Edits to a nanobody against a bacterial plasmid stabilization system protein

Target sequence: MSRYRVQYSPAAYEDLRAVYRYIALELQAEETAQHQTTRIRRAVRTLDRFPHRHPTVDWEPWMSMGVHKVPVDNYYVFYRVNEDRATVTVLRIFYAGRDIENII

Starting nanobody, numbered sequentially along its chain: QVQLVQSGGGLVQAGGSLRLSCAASVRLDEFWTMGWYRQAPGKQRELVADISSRGNTYYADSGKGRFTISRDNAKNTVYLQMNRLKPEDTAVYYCHAFSLDDDGYSAWGQGTQVTVSS

Here is the predicted structure of the unmutated complex.
């Protein structure tokens, strides 16, 4: 069973901080913000095993790059697997209602 | 329990500068973010800037180019340097910290008044 080191890109880490800021401050719900970011981080940690179990995106350029997506509540986590280095890199975390392929 | 102690602030003329400080009472985990929010009378509290334990900064548009956030990890302290202050920067400035850890937390400082006279 392969084990992968899971890491966040700088952009993904900033995306997660933005999720917290939006919920805690614009929605005035600090406990909900903590819960949501915790759920996202826990889902990301599980990518240390069997990271190919989630489908790749079906649009370019990310399809050709092998970018996977996994839903967590109302968010998508986008990540790539580097087999040679045994790493999983989370690329972005977006709210599922966004037109994601047009912002990439 | 994390306590945030603010210092700095006060009265300054337009075009002047102030430096705010915020120190955490305990050593923070590696997932912390600290920064400042401000609230003017009759307005909602708004983000000014924050910085993460990894050194990533975020600036709201209102102070971008004039404000600089920095950190001293040895002292568990962050600083906000505010330059070219305008009367519309007048507000109570609150330090805020949160952690993205599984057992995360948030805390607010006591607030400090910044008043910019024209």
């Amino acid at each position: 069973m392969s084990r992968y080191r899971v890491q966040y890109s700088p952009a993904a880490y900033e995306d997660l901080r933005a999720v917290y800021r939006y919920i805690a401050l614009e929605l005035q719900a600090e406990e909900t913000a903590q819960h949501q970011t915790t759920r996202i981080r826990r889902a990301v940690r599980t990518l240390d095993r069997f990271p190919h179990r989630h489908p790749t995106v079906d649009w370019e350029p990310w399809m050709s790059m092998g970018v996977h997506k996994v839903p967590v509540d109302n968010y998508y986590v986008f990540y790539r697997v580097n087999e040679d280095r045994a790493t999983v890199t989370v690329l972005r975390i977006f709210y599922a209602g966004r037109d994601i392929e047009n912002i990439i | 329990q994390v306590q945030l102690v603010q210092s700095g602030g006060g009265l300054v003329q337009a075009g002047g500068s102030l430096r705010l400080s915020c120190a955490a009472s305990v050593r923070l985990d590696e997932f912390w973010t600290m920064g400042w929010y401000r609230q003017a009378p009759g307005k909602q509290r708004e983000l000014v800037a924050d910085i993460s334990s990894r050194g990533n900064t975020y600036y709201a548009d209102s102070g971008k180019g004039r404000f600089t956030i920095s950190r001293d990890n040895a002292k568990n302290t962050v600083y906000l340097q505010m330059n070219r202050l305008k009367p519309e920067d007048t507000a109570v400035y609150y330090c805020h910290a949160f952690s993205l850890d599984d057992d995360g937390y948030s805390a607010w400082g006591q607030g400090t008044q910044v008043t910019v006279s024209s």

All structures and binding effects here are computed predictions that only experiments could confirm.

Q: The starting nanobody is the first template, the design against which a mutant is compared. How does it respond to T33I, D102S and Y105R?

A: The combination is predicted to be strongly damaging. In the template, CDR1 residue T33 hydrogen-bonds to target R17, while in CDR3, D102 forms salt bridges with target R41 and R45 and Y105 grazes target Q34. The mutant cannot be placed reliably, but removing polar partners and adding positive charge probably suits this arginine-rich surface poorly.

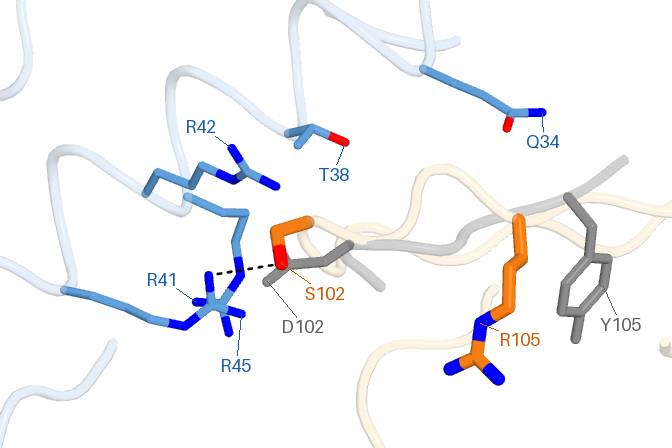
D102S and Y105R near target Q34, R41 and R45, with old side chains gray, new ones orange and target residues blue. In every panel, a dashed line is a polar contact in that particular model; some don't hold up in repeat predictions, and the text doesn't count them.

Q: What is the effect of S52W with F98L?

A: Severe damage to binding is predicted. Binder S52 in CDR2 lies against target Y13 and R17, and F98 in CDR3 rests on target Y20. No dependable complex emerges; tryptophan may crowd the first site, or leucine may lose a useful aromatic contact at the second.

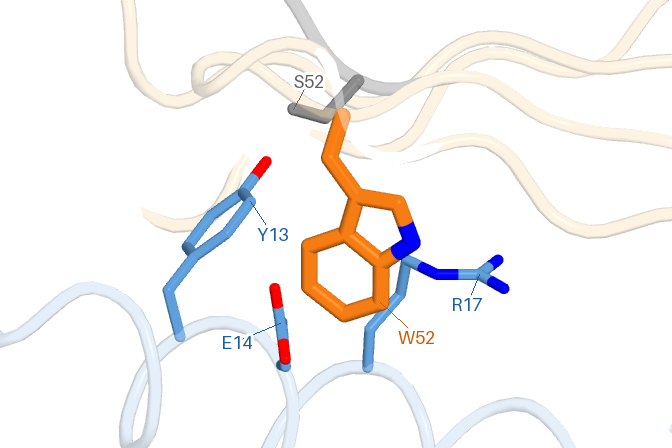
S52W beside target Y13, E14 and R17.

Q: How do the CDR2 edits I51F, R54Y and Y58F fare?

A: They are predicted to be damaging. Binder position 51 still only brushes target R17, and Y54 meets target Y13 as the arginine did. F58, however, loses the tyrosine's steady contact with target R21, which may contribute to the decline.

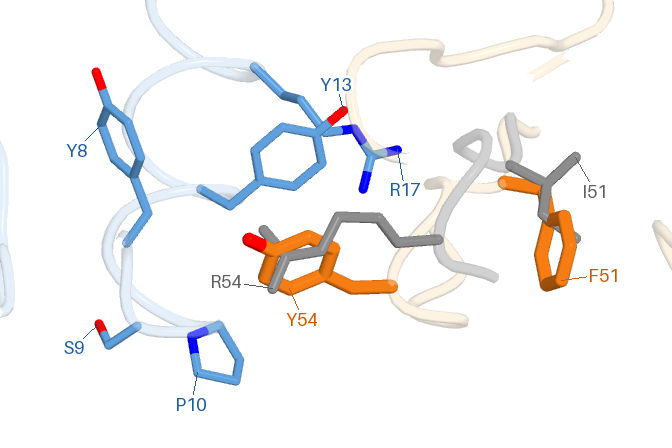
R54Y and I51F with target P10, Y13 and R17.

Q: What follows from Y58W, S99N and L100V?

A: This mutant is predicted to be highly damaging. Template L100 nestles among target Y13, L16, R17 and T37, with a backbone hydrogen bond to R41. Binder Y58 contacts target R21, and S99 skims target Q34. Shorter valine might underfill the leucine's site, though the mutant has no trustworthy structure to show it.

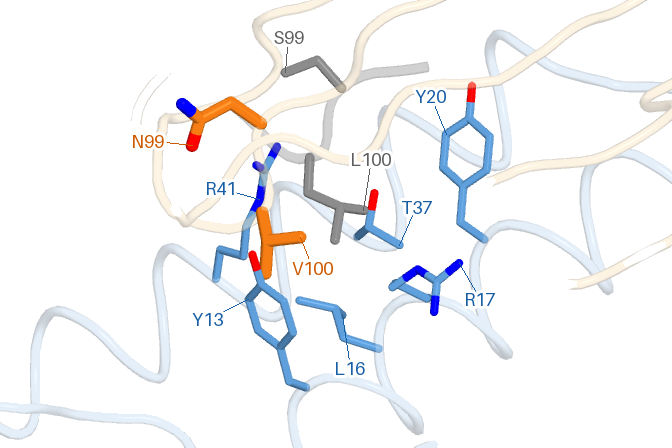
L100V and S99N with target Y13, L16, R17 and T37.

Q: What about S53Q, L100T and G104K?

A: The set is expected to be damaging. Binder S53 and G104 have only marginal contact with target Y13 and Q34, respectively, whereas L100 is well engaged. Small, polar threonine could weaken that packing, but the mutant's placement is uncertain and the other edits may matter too.

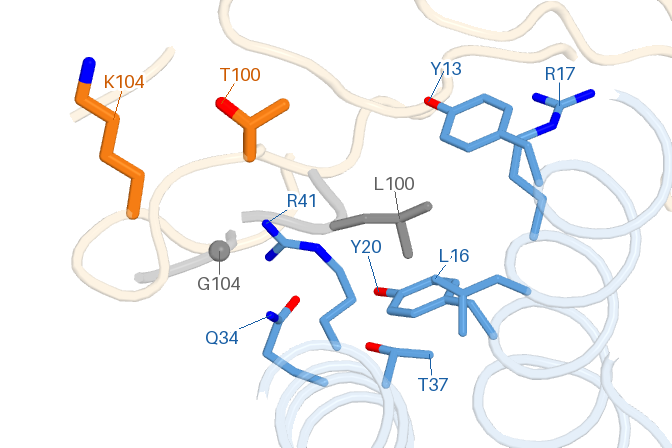
L100T and G104K laid onto the template's pose, near target L16, Q34 and T37.

Q: How does a mutant with T33N and T57Y compare?

A: It is predicted to be advantageous and becomes the template. Binder N33 keeps the hydrogen bond to target R17, while position 57 goes from faint contact with R17 to no steady contact. An amide may suit the arginine better than a hydroxyl does, but the contacts do not clearly explain the gain or assign it to either edit.

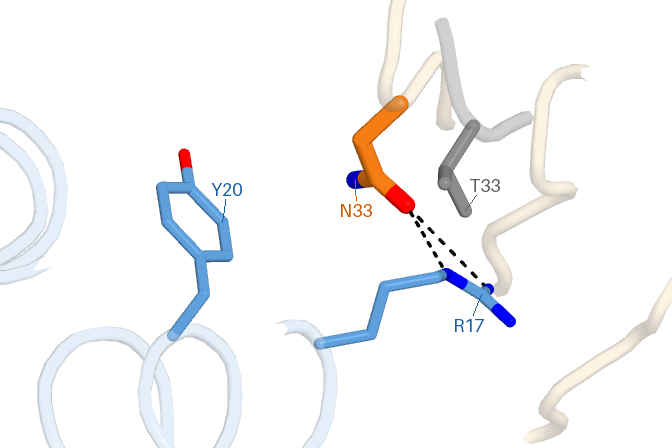
T33N beside target R17 and Y20.

Q: On this template, what do D50N, Y58R and F98Y do?

A: The prediction is that they are very damaging. Binder D50 makes salt bridges with target R17 and R21, Y58 lightly touches R21, and F98 lies against target Y20. The mutant's binding mode is unresolved, but neutralizing the aspartate would remove its charge pairing with both arginines, a plausible cause.

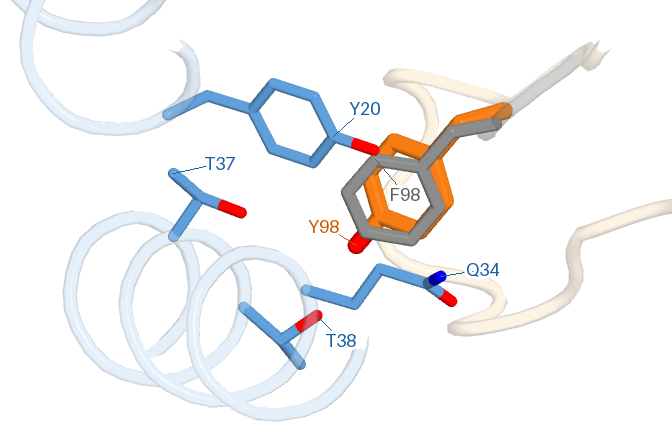
F98Y laid onto the template's pose, near target Y20, Q34 and T37.

Q: What happens with S52R, L100E and S106R?

A: These edits are predicted to be severely damaging, leaving no reliable structure. Binder S52 sits against target R17, where another arginine could be repelled. Glutamate would put a charge where binder L100 meets target L16 and T37, probably a poor match. Template S106 has no steady contact to lose.

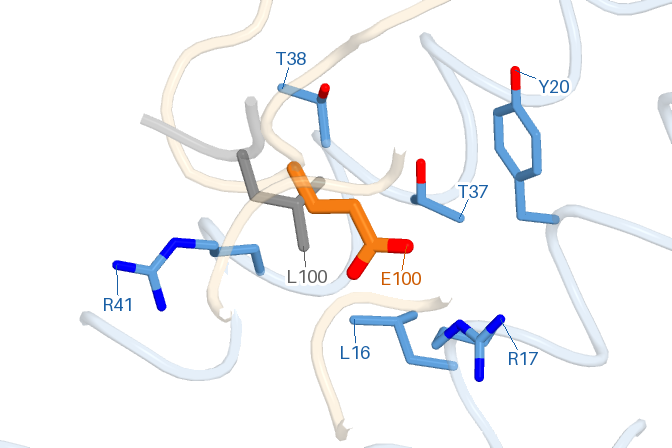
L100E laid onto the template's pose, among target L16, T37 and R41.

Q: How does the template take I51Y, F98M and D102Y?

A: Heavy damage is predicted, and the mutant's position is unclear. Binder I51 only grazes target R17, but the other edits remove the ring that meets target Y20 and the carboxylate that pairs with target R45. Either loss could be responsible.

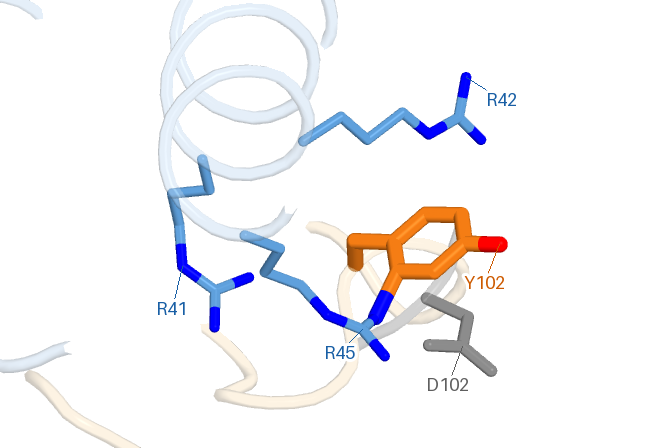
D102Y near target R41, R42 and R45.

Q: What comes of W32F and N33F in CDR1?

A: The pair is predicted to be strongly damaging. Binder W32 scarcely reaches target Y13, while N33 hydrogen-bonds to target R17. A phenylalanine side chain cannot make that bond and may be too bulky, although no credible complex is available to check this.

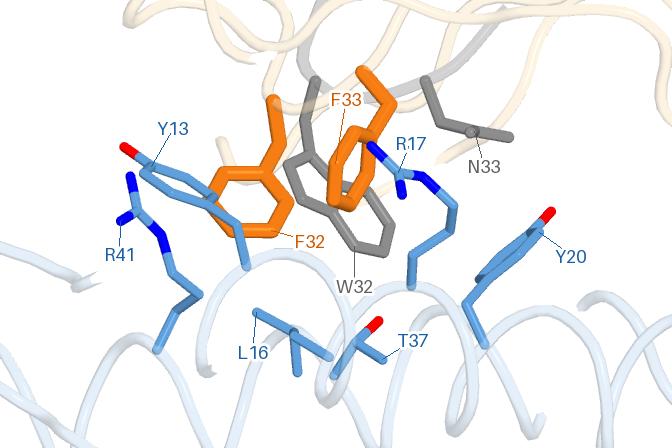
W32F and N33F with target Y13, R17 and Y20.

Q: What is the result of N56E with L100E?

A: They are expected to be highly damaging, and the mutant cannot be positioned with confidence. Binder N56 hydrogen-bonds to target E14, which a glutamate could repel. Binder E100 again replaces hydrophobic contact with target L16 and T37 by a charge that is probably costly to bury.

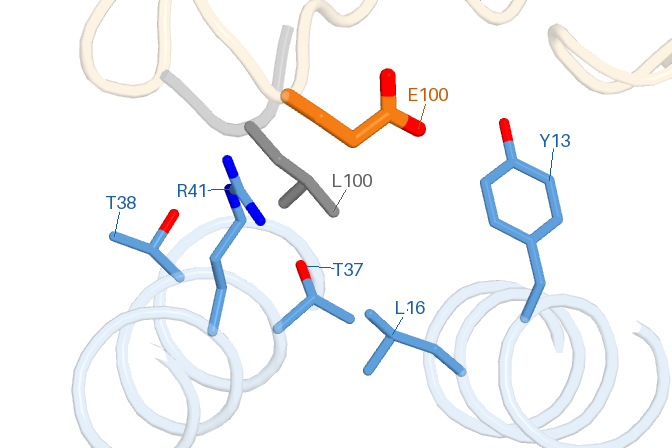
L100E laid onto the template's pose, near target Y13, L16 and T37.

Q: How do the CDR3 edits D103Q, G104P and S106R turn out?

A: They are predicted to be damaging. None of the original residues contacts the target steadily, nor does Q103. Yet binder P104 now meets target Q34, R106 forms a salt bridge with target E30 and a hydrogen bond with Q34, and L100 gains contact with target R17. These added contacts do not explain the decline; replacing flexible glycine with proline might strain the loop.

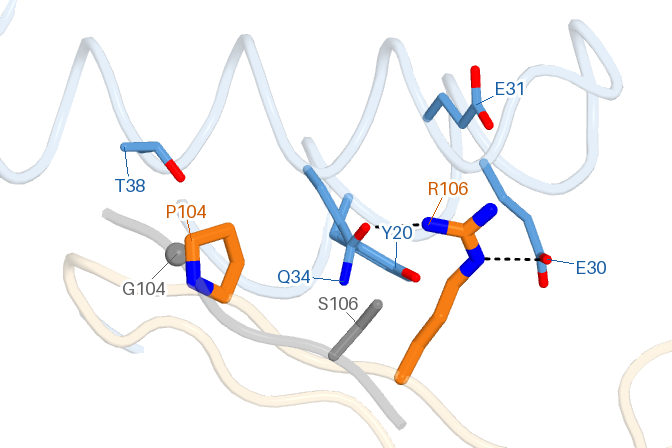
S106R and G104P with target E30 and Q34.

Q: What do W32F, R54M and L100I do together?

A: The computed effect is severely damaging, with no well-defined complex. In the template, R54 rests against target Y13, W32 brushes it, and L100 contacts target L16 and T37. Isoleucine is hydrophobic but branches nearer the backbone, so shape may matter, as may the changes around target Y13.

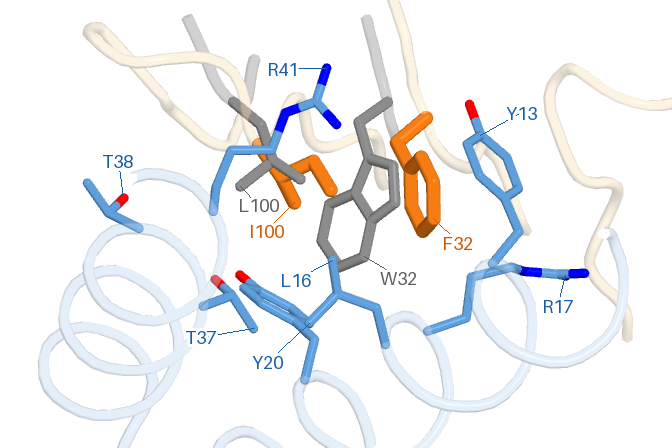
L100I and W32F with target Y13, L16 and T37.

Q: How does CDR2 respond to S52Q and N56F?

A: This mutant is predicted to be very damaging. Binder S52 lies against target R17, and N56 hydrogen-bonds to target E14. Although the new arrangement is uncertain, glutamine may be too large for the first site, and phenylalanine offers no polar group for the second.

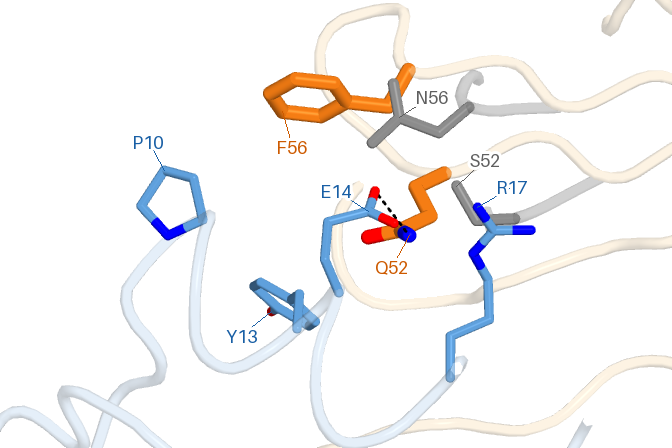
S52Q and N56F near target P10, Y13, E14 and R17.

Q: What is the outcome of N33A with S106F?

A: Together they are predicted to be strongly damaging, and no convincing placement results. Alanine removes the binder amide at target R17, while phenylalanine adds bulk where S106 has no steady contact. Loss of the hydrogen bond to R17 is a reasonable suspect, though neither edit is tested alone.

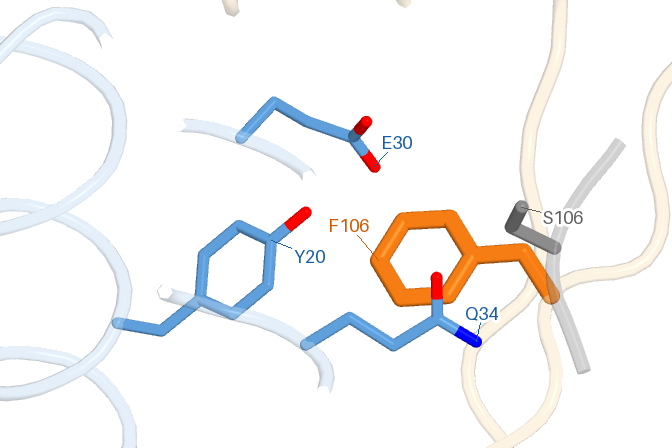
S106F near target Y20, E30 and Q34.

Q: What happens with Y58K, D102E and Y105W?

A: The trio is predicted to be advantageous and is carried forward as the template. Where binder D102 pairs with target R45 alone, E102 lies against both R42 and R45, forms salt bridges with them, and adds a backbone hydrogen bond with target T38. Binder L100 gains contact with target R17, and W105 just reaches target Q34, where the tyrosine had no steady contact. K58 replaces a faint contact with target R21 by a nearby like charge. Glutamate's longer reach may drive the gain, but its contribution is not isolated.

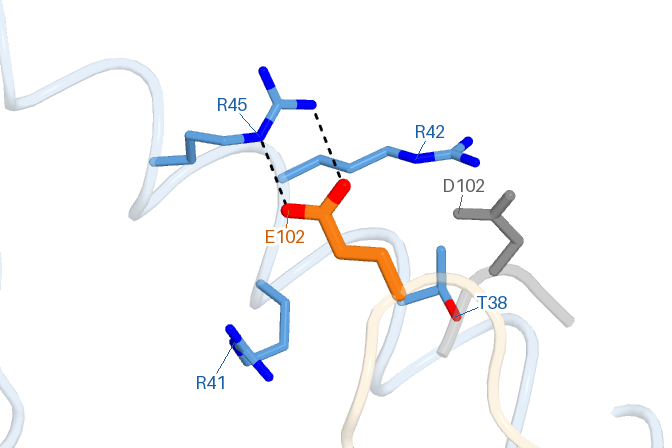
D102E with target T38, R42 and R45, the old binder laid onto the new pose.

Q: How do F98Y, L100F and E102D affect this template?

A: They are predicted to be tolerated, with essentially no change, so the template stays. Binder Y98 still meets target Y20. F100 keeps the leucine's contacts with target Y13, L16, R17, Y20 and T37 and its backbone bond to R41, and now also leans against R41. D102 retains only the salt bridge to target R45, so gains and losses may cancel.

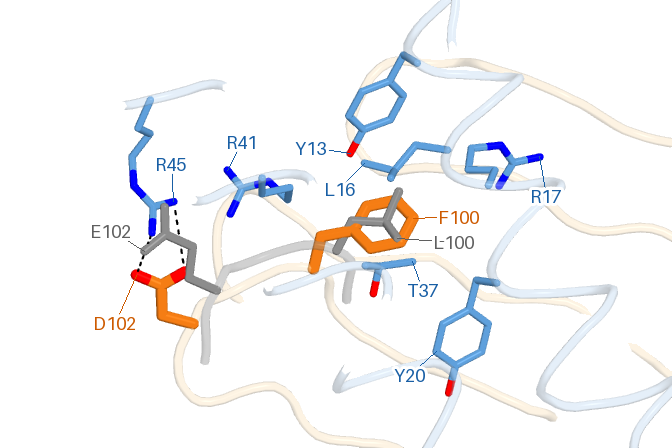
L100F and E102D with target Y13, Y20, R41 and R45.

The best design carries T33N, T57Y, Y58K, D102E and Y105W. It is predicted to be far better than the start, with moderate confidence in its modelled interface.

Final sequence: QVQLVQSGGGLVQAGGSLRLSCAASVRLDEFWNMGWYRQAPGKQRELVADISSRGNYKYADSGKGRFTISRDNAKNTVYLQMNRLKPEDTAVYYCHAFSLDEDGWSAWGQGTQVTVSS

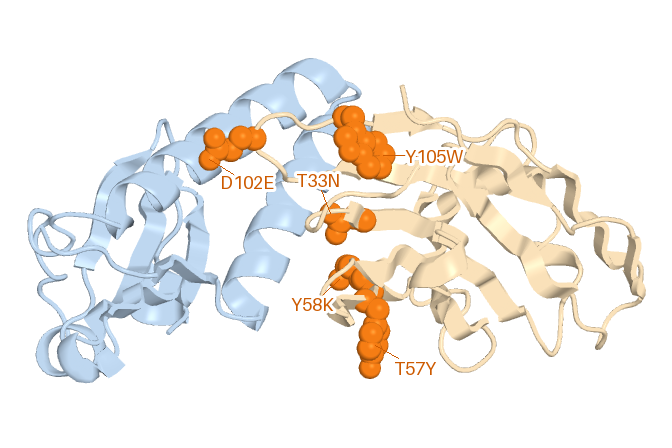
The final complex, with the target pale blue, the binder pale orange and side chains that differ from the start as orange spheres.

The predictions favor a binder that meets the arginines on this target's helices with acidic and polar groups: D50 for target R17 and R21, glutamate at 102 for target R42 and R45, and a compact hydrogen-bonding residue such as N33 for target R17. They also favor leucine or phenylalanine at binder 100, among target Y13, L16 and T37, and an aromatic ring at 98 against target Y20. Around these, the binder retains small S52, polar N56 and the R54 contact with target Y13, while H96 and framework residues Y37 and W108 engage target L25 and E30.

Because every mutant combines edits, what to avoid is inferred. The predictions disfavor charged or beta-branched residues at binder 100, bulk at 52, nonpolar residues at 33, and loss of the acid at 50 or 102. Extra contacts around target E30 and Q34 do not by themselves ensure better predicted binding.